The target is a biliverdin-producing heme oxygenase from an unclassified Algoriphagus, and the sequence shown may be one domain of it. The site is a mostly helical surface with charged, polar and hydrophobic side chains.

Target sequence: MRSAEATSPFSSRLKEATSSFHQELESLPISKSILKINITADEYLKYLNLMHDVVSEIEKKLFPRLQDLVMDLNDRKKSEWIEEDFRALGFEKNHTIEVFEKLNGEISSGYAMGMLYVIEGSTLGGRVIFKHLQRTLGYTSENGAAYFTGYGENTGLLWKNFICTLMDYEQKNKVGEEIIEGANYTFQAIGNHFKQATGD

Starting nanobody: QVQLVETGGGLVQPGGSLRLSCTASGFTVSDFWMTWYRQAPGKQRELVAVILIGGGVTNYTDSVRGRFTISRDNTKNMVYLQMNSLKPEDTAVYYCNVNGGDSWGQGTQVTVSS

In silico complex, binder last:
Amino acid sequence: MRSAEATSPFSSRLKEATSSFHQELESLPISKSILKINITADEYLKYLNLMHDVVSEIEKKLFPRLQDLVMDLNDRKKSEWIEEDFRALGFEKNHTIEVFEKLNGEISSGYAMGMLYVIEGSTLGGRVIFKHLQRTLGYTSENGAAYFTGYGENTGLLWKNFICTLMDYEQKNKVGEEIIEGANYTFQAIGNHFKQATGD
Amino acid sequence: QVQLVETGGGLVQPGGSLRLSCTASGFTVSDFWMTWYRQAPGKQRELVAVILIGGGVTNYTDSVRGRFTISRDNTKNMVYLQMNSLKPEDTAVYYCNVNGGDSWGQGTQVTVSS
Repeated sequence: MRSAEATSPFSSRLKEATSSFHQELESLPISKSILKINITADEYLKYLNLMHDVVSEIEKKLFPRLQDLVMDLNDRKKSEWIEEDFRALGFEKNHTIEVFEKLNGEISSGYAMGMLYVIEGSTLGGRVIFKHLQRTLGYTSENGAAYFTGYGENTGLLWKNFICTLMDYEQKNKVGEEIIEGANYTFQAIGNHFKQATGD
Repeated sequence: QVQLVETGGGLVQPGGSLRLSCTASGFTVSDFWMTWYRQAPGKQRELVAVILIGGGVTNYTDSVRGRFTISRDNTKNMVYLQMNSLKPEDTAVYYCNVNGGDSWGQGTQVTVSS
């Protein structure tokens, strides 16, 4: 991705305005565990279980609201990869836990686009994690690490296409504040989900 | 075009320090997970350090934790690896990498020898 696309006034503003909640989420023990040198299969499955709740709800409740704005959502589904990993690792999951209270009611399209920004941004670290899991636990794209393989070689392209769509949408509609609110809400909601799951 | 240029390597005695630099072009370092890897002769390339997009979270392989620090300078579009208390087993070619991708620079040789 060229830095010129990432340097639009809104692109910089979005990144700055969401940085605090982004760092808070990254700093949670669950988030840090995925990079532990000695991560166990149980710790990995705990992370996948939590992210399964997240991406399943997004695909069920958020994607339908954005189909007129983001034309390739069918290519952005991720829950099936986690389900494939569950099958490979012998983990059984019978139901999901609701993560996003806001998706039970009306939200603006700008807010919804901000939520998707966080979800698509989560793919950008996947290759680092994939290589780590392969080295530490022996997982492959076909056996345990389908989710972190993700879009594979297409990760950069899908991110670029989404960011271009988001920037064009904001420029035309002037809904930058709504996008920022949706993004920050999503970081917070995922963070709260991680905190509650650790039972602390 | 994504380009990564590593500098700052050299010959150093055990207990010494070096600061490696990675100059990035074709992308913005703060938009991606940035990593340092190293490859000793006859061994596979191994992860050394990672800095996440938010910038507040870093992680390290056990053998370097407490001795190495990854950081970045967004205004210069650079990533650094401060290496302190160097040991002979740190001898390797060091590479920076963007987002776990397949683009690699030439690397920079670090040799720790008494």

Numbering runs sequentially along each chain, without an antibody scheme. All changes are in the nanobody, whose binding loops are CDR1, CDR2 and CDR3. Structures and outcomes alike come from computation, not from experiment.

## Design 1

What does changing asparagine 99 to valine in CDR3 do?

The nanobody is predicted to bind worse, so the starting design stays. Neither version has a reliable placement on the target, which leaves no contacts to explain the difference.

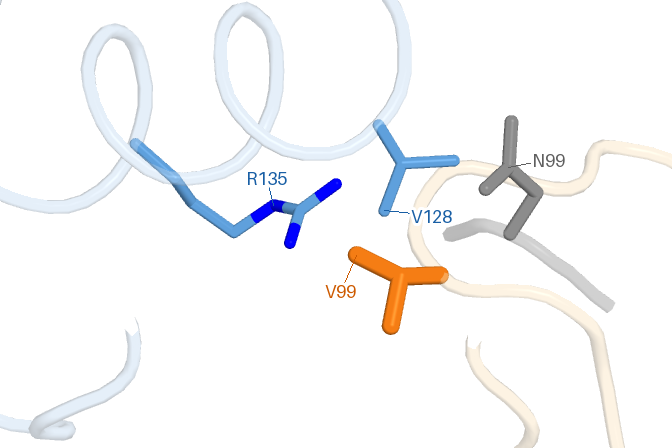
Asparagine 99 to valine near target Val128 and Arg135, with the old binder overlaid on the new pose (old side chain gray, new orange, target blue). Only one of the repeated predictions is pictured each time, with dashes for its possible hydrogen bonds; the text goes by what most predictions agree on, which may be fewer bonds.

## Design 2

What about valine 57 to threonine in CDR2, with glycine 101 to aspartate in CDR3?

The modelled interface improves, and both changes carry forward. The nanobody now has a defined position, with Thr57 resting against target Glu26 and hydrogen bonding to it. Asp101 only grazes target Arg127 and Lys131. Threonine adds a hydroxyl to a valine-like shape, while aspartate may complement the nearby positive charges, so either could contribute.

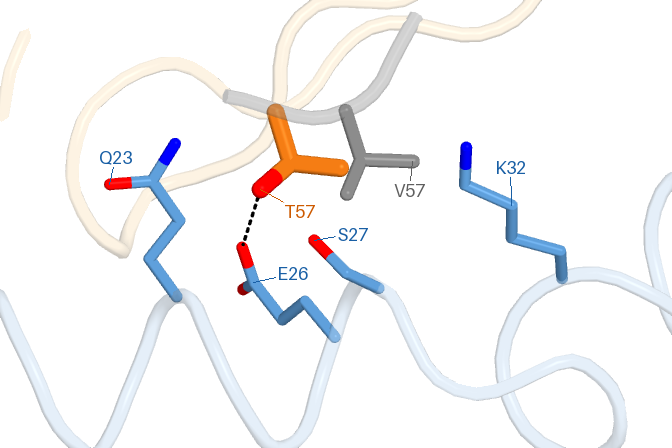
Valine 57 to threonine, with target Gln23, Glu26 and Lys32.

## Design 3

How does glycine 54 to arginine in CDR2 fare?

It is predicted to weaken binding relative to design 2, the best design so far. The Gly54 backbone hydrogen bonds to target Glu26, whereas the variant finds no dependable position. Such a close approach may leave little room for a side chain.

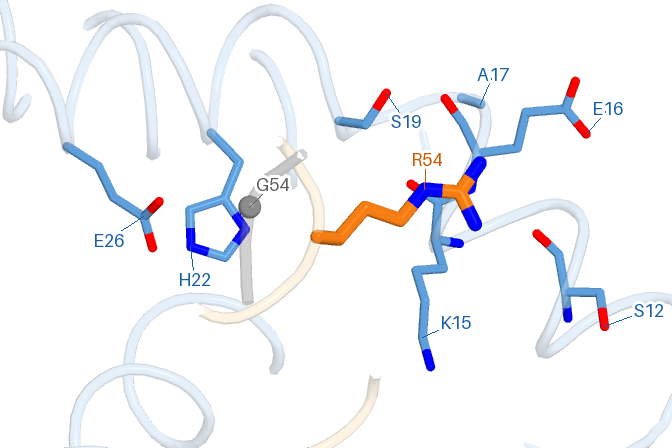
Glycine 54 to arginine, overlaid on the earlier pose near target Ser19, His22 and Glu26.

## Design 4

What follows from glycine 54 to glutamate, with glycine 100 to serine in CDR3?

The modelled interface deteriorates. The glycines make backbone hydrogen bonds, Gly54 to target Glu26 and Gly100 to target Arg127 and Lys131, and without them placement is uncertain. Both charges have now fared poorly at 54, suggesting a size problem, though the serine may also matter.

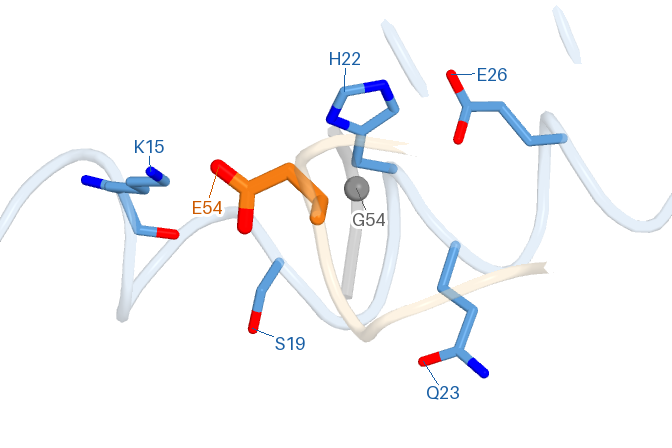
Glycine 54 to glutamate, with target His22, Gln23 and Glu26.

## Design 5

What happens with methionine 34 to serine in CDR1 and aspartate 101 to glycine?

This design is predicted to bind far worse and cannot be placed reliably. Met34 has no lasting target contact, and Asp101 only brushes target Arg127 and Lys131, so contacts explain little. Methionine may support the nanobody's own core.

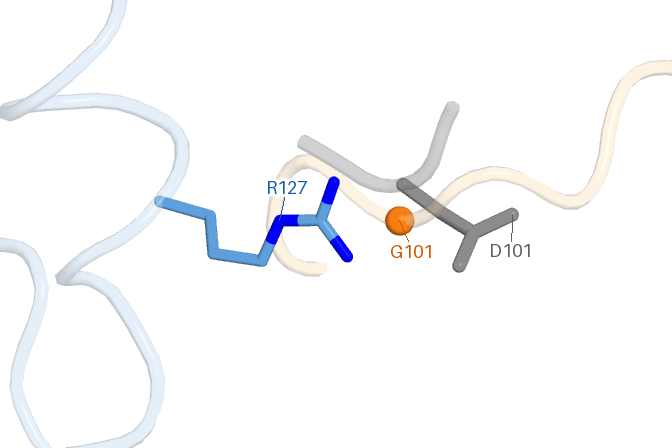
Aspartate 101 to glycine, beside target Arg127.

## Design 6

And isoleucine 53 to arginine in CDR2, with aspartate 101 to glutamine?

The pair is predicted to weaken binding greatly. Ile53 lies against target His22 and Leu124, while the variant has no settled position. A long, charged side chain may fit poorly there, although the loss of Asp101 could contribute.

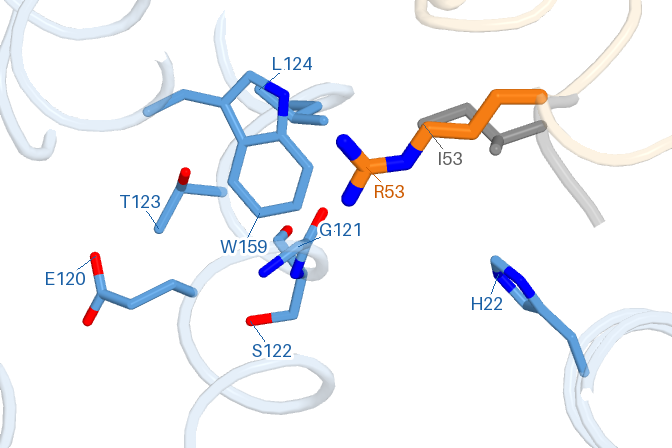
Isoleucine 53 to arginine, overlaid on the earlier pose near target His22, Leu124 and Trp159.

## Design 7

What comes of leucine 52 to methionine in CDR2?

The nanobody is predicted to bind better, and this becomes the best design so far. Both side chains rest against target Glu26, so no new contact explains the gain. Flexible, unbranched methionine may simply fit more comfortably.

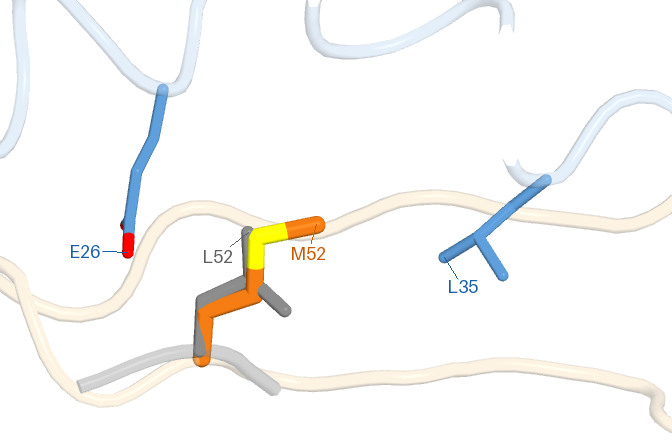
Leucine 52 to methionine, with target Glu26 and Leu35.

## Design 8

How do asparagine 59 to tyrosine in CDR2 and asparagine 99 to isoleucine fare together?

The modelled interface deteriorates sharply. Both asparagines hydrogen bond to the target's backbone, Asn59 at Lys32 and Asn99 at Leu124, and the variant's placement is unclear. Small amides plausibly suit these spots better than bulkier, greasier groups.

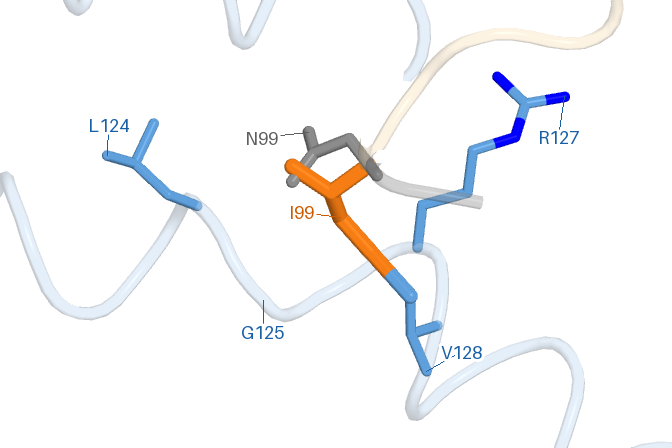
Asparagine 99 to isoleucine, with target Leu124, Gly125 and Val128.

## Design 9

What about glycine 26 to arginine in CDR1, with glycine 55 to valine in CDR2?

The variant is predicted to bind far worse, with no trustworthy position. Nanobody Gly26 makes no steady contact, and Gly55 merely skims target Ser19 and Gln23. Contacts say little here, but either loop may need glycine's conformational freedom.

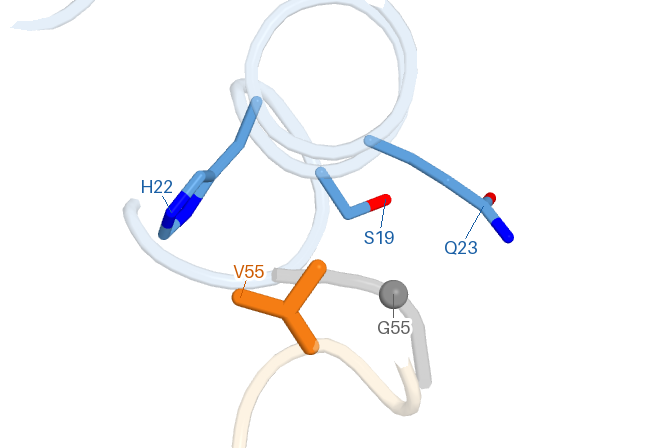
Glycine 55 to valine, with target Ser19, His22 and Gln23.

## Design 10

What do asparagine 99 to tryptophan and aspartate 101 to glutamate do?

Together they are predicted to weaken binding severely. Asn99 bonds to the backbone of target Leu124, but the variant has no reliable contacts to compare. Since glutamate keeps the charge at 101, the bulky tryptophan is a plausible, unproven cause.

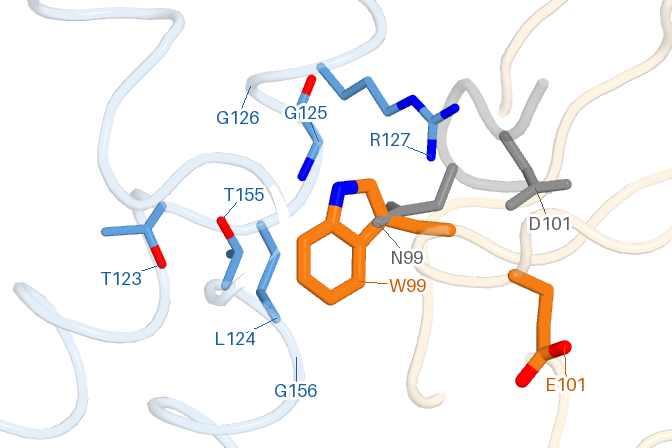
Asparagine 99 to tryptophan and aspartate 101 to glutamate, with target Leu124, Gly125 and Arg127.

## Design 11

What is the effect of aspartate 102 to valine in CDR3?

The modelled interface deteriorates greatly. Asp102 forms salt bridges with target Arg127 and Lys131, while valine hardly reaches the arginine. This lone change points to the value of a negative charge facing that basic pair.

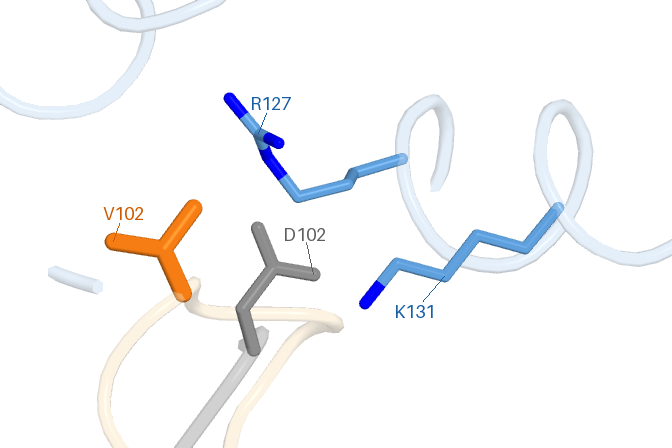
Aspartate 102 to valine, with target Arg127 and Lys131.

## Design 12

How about threonine 57 to serine, with aspartate 101 to tyrosine?

This design is predicted to bind worse. Ser57 keeps the hydrogen bond and packing with target Glu26, Tyr101 leans on target Arg127, and Asn59 gains contact with target Leu35. The contacts do not explain the decline, which may reflect the missing methyl group or negative charge.

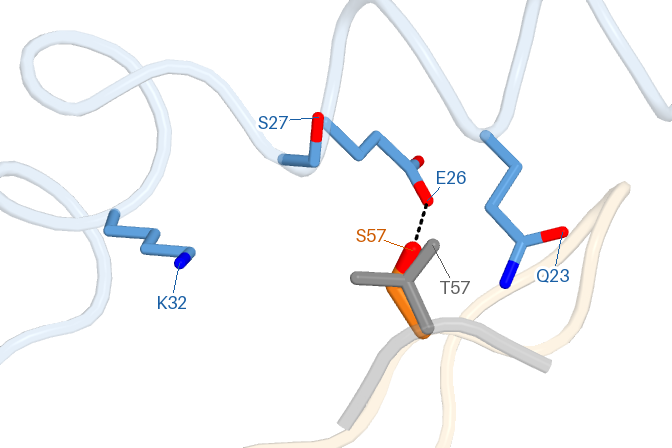
Threonine 57 to serine, with target Glu26, Ser27 and Lys32.

## Design 13

What follows from asparagine 59 to aspartate and glycine 100 to serine?

They are predicted to weaken binding. Asp59 loses the bond to the backbone of target Lys32 and only grazes target Leu35. Ser100 presses against target Arg127 and Val128 and keeps its backbone bond to the arginine, but loses the one to target Lys131. Either lost bond could be responsible.

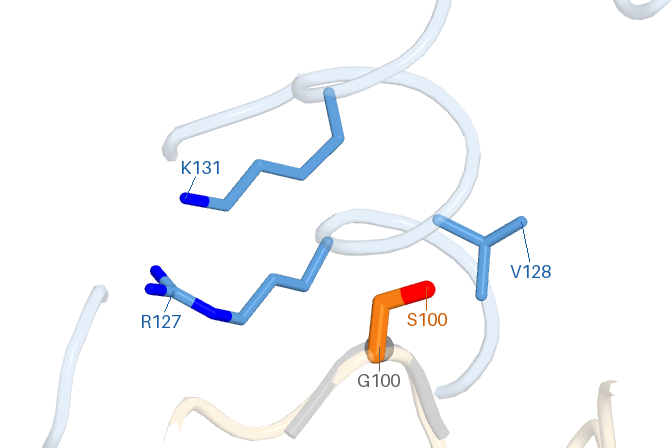
Glycine 100 to serine, with target Arg127, Val128 and Lys131.

## Design 14

And isoleucine 53 to proline, with aspartate 101 to serine?

The modelled interface deteriorates steeply, although Asn59 gains contact with target Leu35. Pro53 gives up the packing against target His22 and Leu124 for a glancing touch on target Glu26. Ser101 still brushes the target's basic pair, now without a charge. Lost packing, a stiffer loop or lost charge could each contribute.

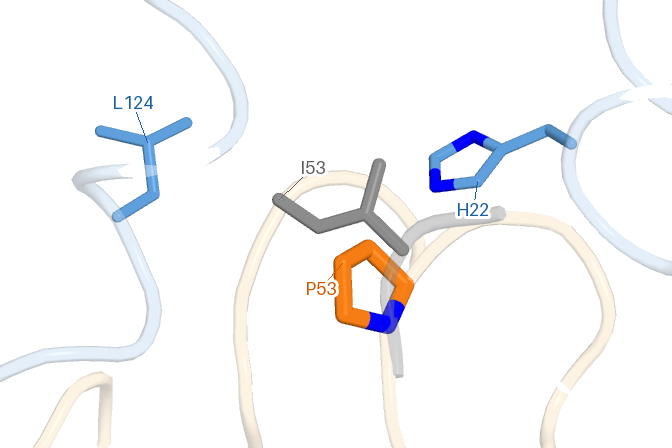
Isoleucine 53 to proline, with target His22 and Leu124.

## Design 15

What happens with threonine 57 to isoleucine and asparagine 99 to lysine?

The nanobody is predicted to bind far worse and loses its defined position, so design 7 remains the best design so far. Isoleucine lacks a hydroxyl to offer target Glu26, and lysine is probably too long to replace the Asn99 bond to the backbone of target Leu124.

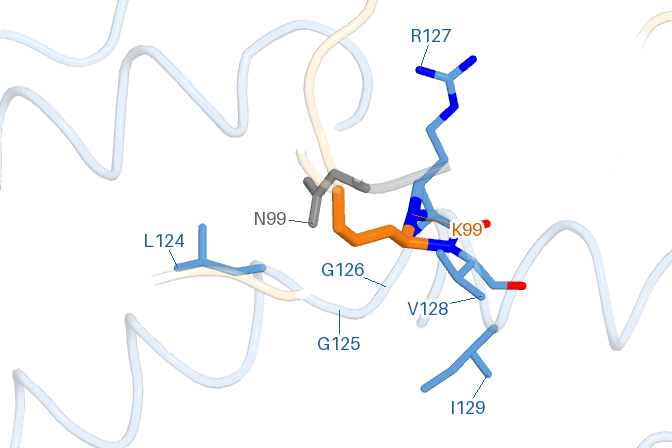
Asparagine 99 to lysine, with target Leu124 through Ile129.

## Design 16

What about phenylalanine 27 to valine in CDR1, with isoleucine 53 to serine?

This design is predicted to bind far better, and both changes carry forward. Ser53 trades packing against target His22 and Leu124 for hydrogen bonds to target His22 and Glu26. In CDR1, Asp31 gains packing and a hydrogen bond with target Trp159, and Phe32 settles against target Leu124. In exchange, hydrogen bonds are lost from Thr57, Asn99 and Gly100 to target Glu26, Leu124 and Arg127, respectively.

A small hydroxyl side chain may suit these polar neighbours and let CDR1 approach. Neither residue at position 27 steadily touches the target, but valine could help indirectly, so serine cannot take sole credit.

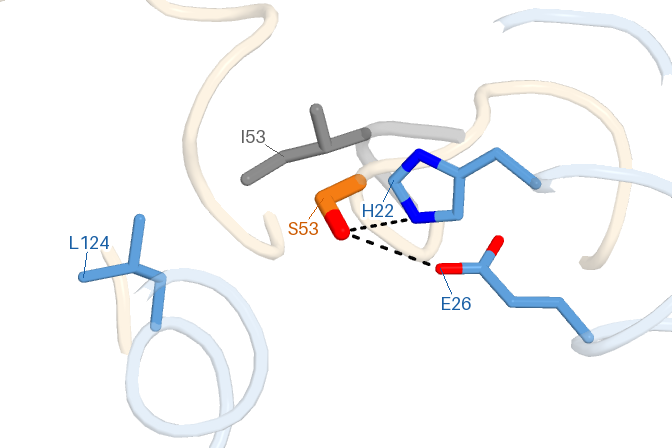
Isoleucine 53 to serine, with target His22, Glu26 and Leu124.

## Design 17

What does serine 53 to tyrosine do?

It is predicted to weaken binding greatly. Tyr53 loses the bonds to target His22 and Glu26, instead lying against target Lys15, Tyr117, Leu124 and Trp159 and hydrogen bonding to Tyr117. The nanobody shifts: Thr57 and Asp101 gain bonds to target Glu26 and Lys131, but Asp31 leaves target Trp159 and Trp33 leaves target Leu35. The large ring seems to make its contacts by displacing a better arrangement.

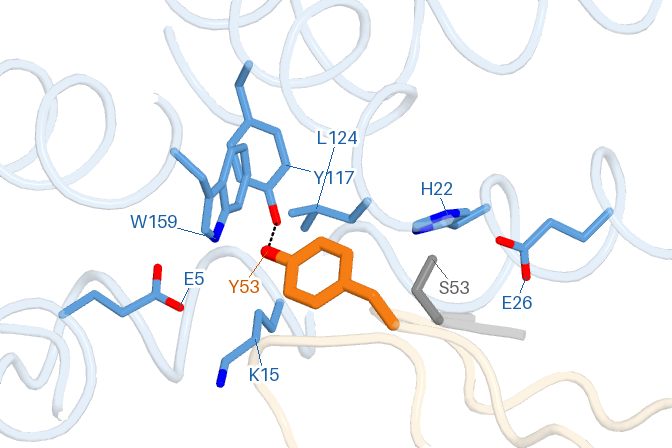
Serine 53 to tyrosine, with target Lys15, Tyr117, Leu124 and Trp159.

## What does this target want from a binder?

Design 16 is the best overall, with a confidently modelled interface, and is predicted to bind far better than the start. It carries phenylalanine 27 to valine, leucine 52 to methionine, isoleucine 53 to serine, valine 57 to threonine and glycine 101 to aspartate.

Final sequence: QVQLVETGGGLVQPGGSLRLSCTASGVTVSDFWMTWYRQAPGKQRELVAVIMSGGGTTNYTDSVRGRFTISRDNTKNMVYLQMNSLKPEDTAVYYCNVNGDDSWGQGTQVTVSS

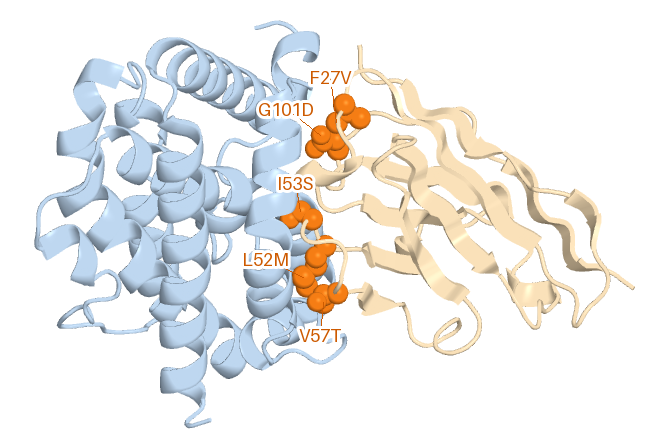
The final complex, with the target pale blue, the nanobody pale orange and side chains that differ from the start as orange spheres.

In CDR2, the predictions favor small residues that can hydrogen bond near target His22, Gln23 and Glu26: Ser53, Gly54 and Thr57, with Met52 packing alongside. They also favor asparagines that reach the target's backbone, which Asn59 finally does at Leu35 and Asn99 from Gly125 to Val128. Acidic side chains suit the basic patch, where Asp101 pairs with target Arg127 and Asp102 with target Lys131, helped by the Gly100 backbone.

CDR1 supplies a salt bridge from Asp31 to target Lys15 and aromatic packing from Phe32 and Trp33 around target Leu124, though no design varies these positions.

The predictions argue most directly against bulk at 53 or 54 and against removing the charge at 102. Every design that replaces Asn59, Asn99 or Gly100 also fares worse, though mostly alongside a second change, so these are best left in place.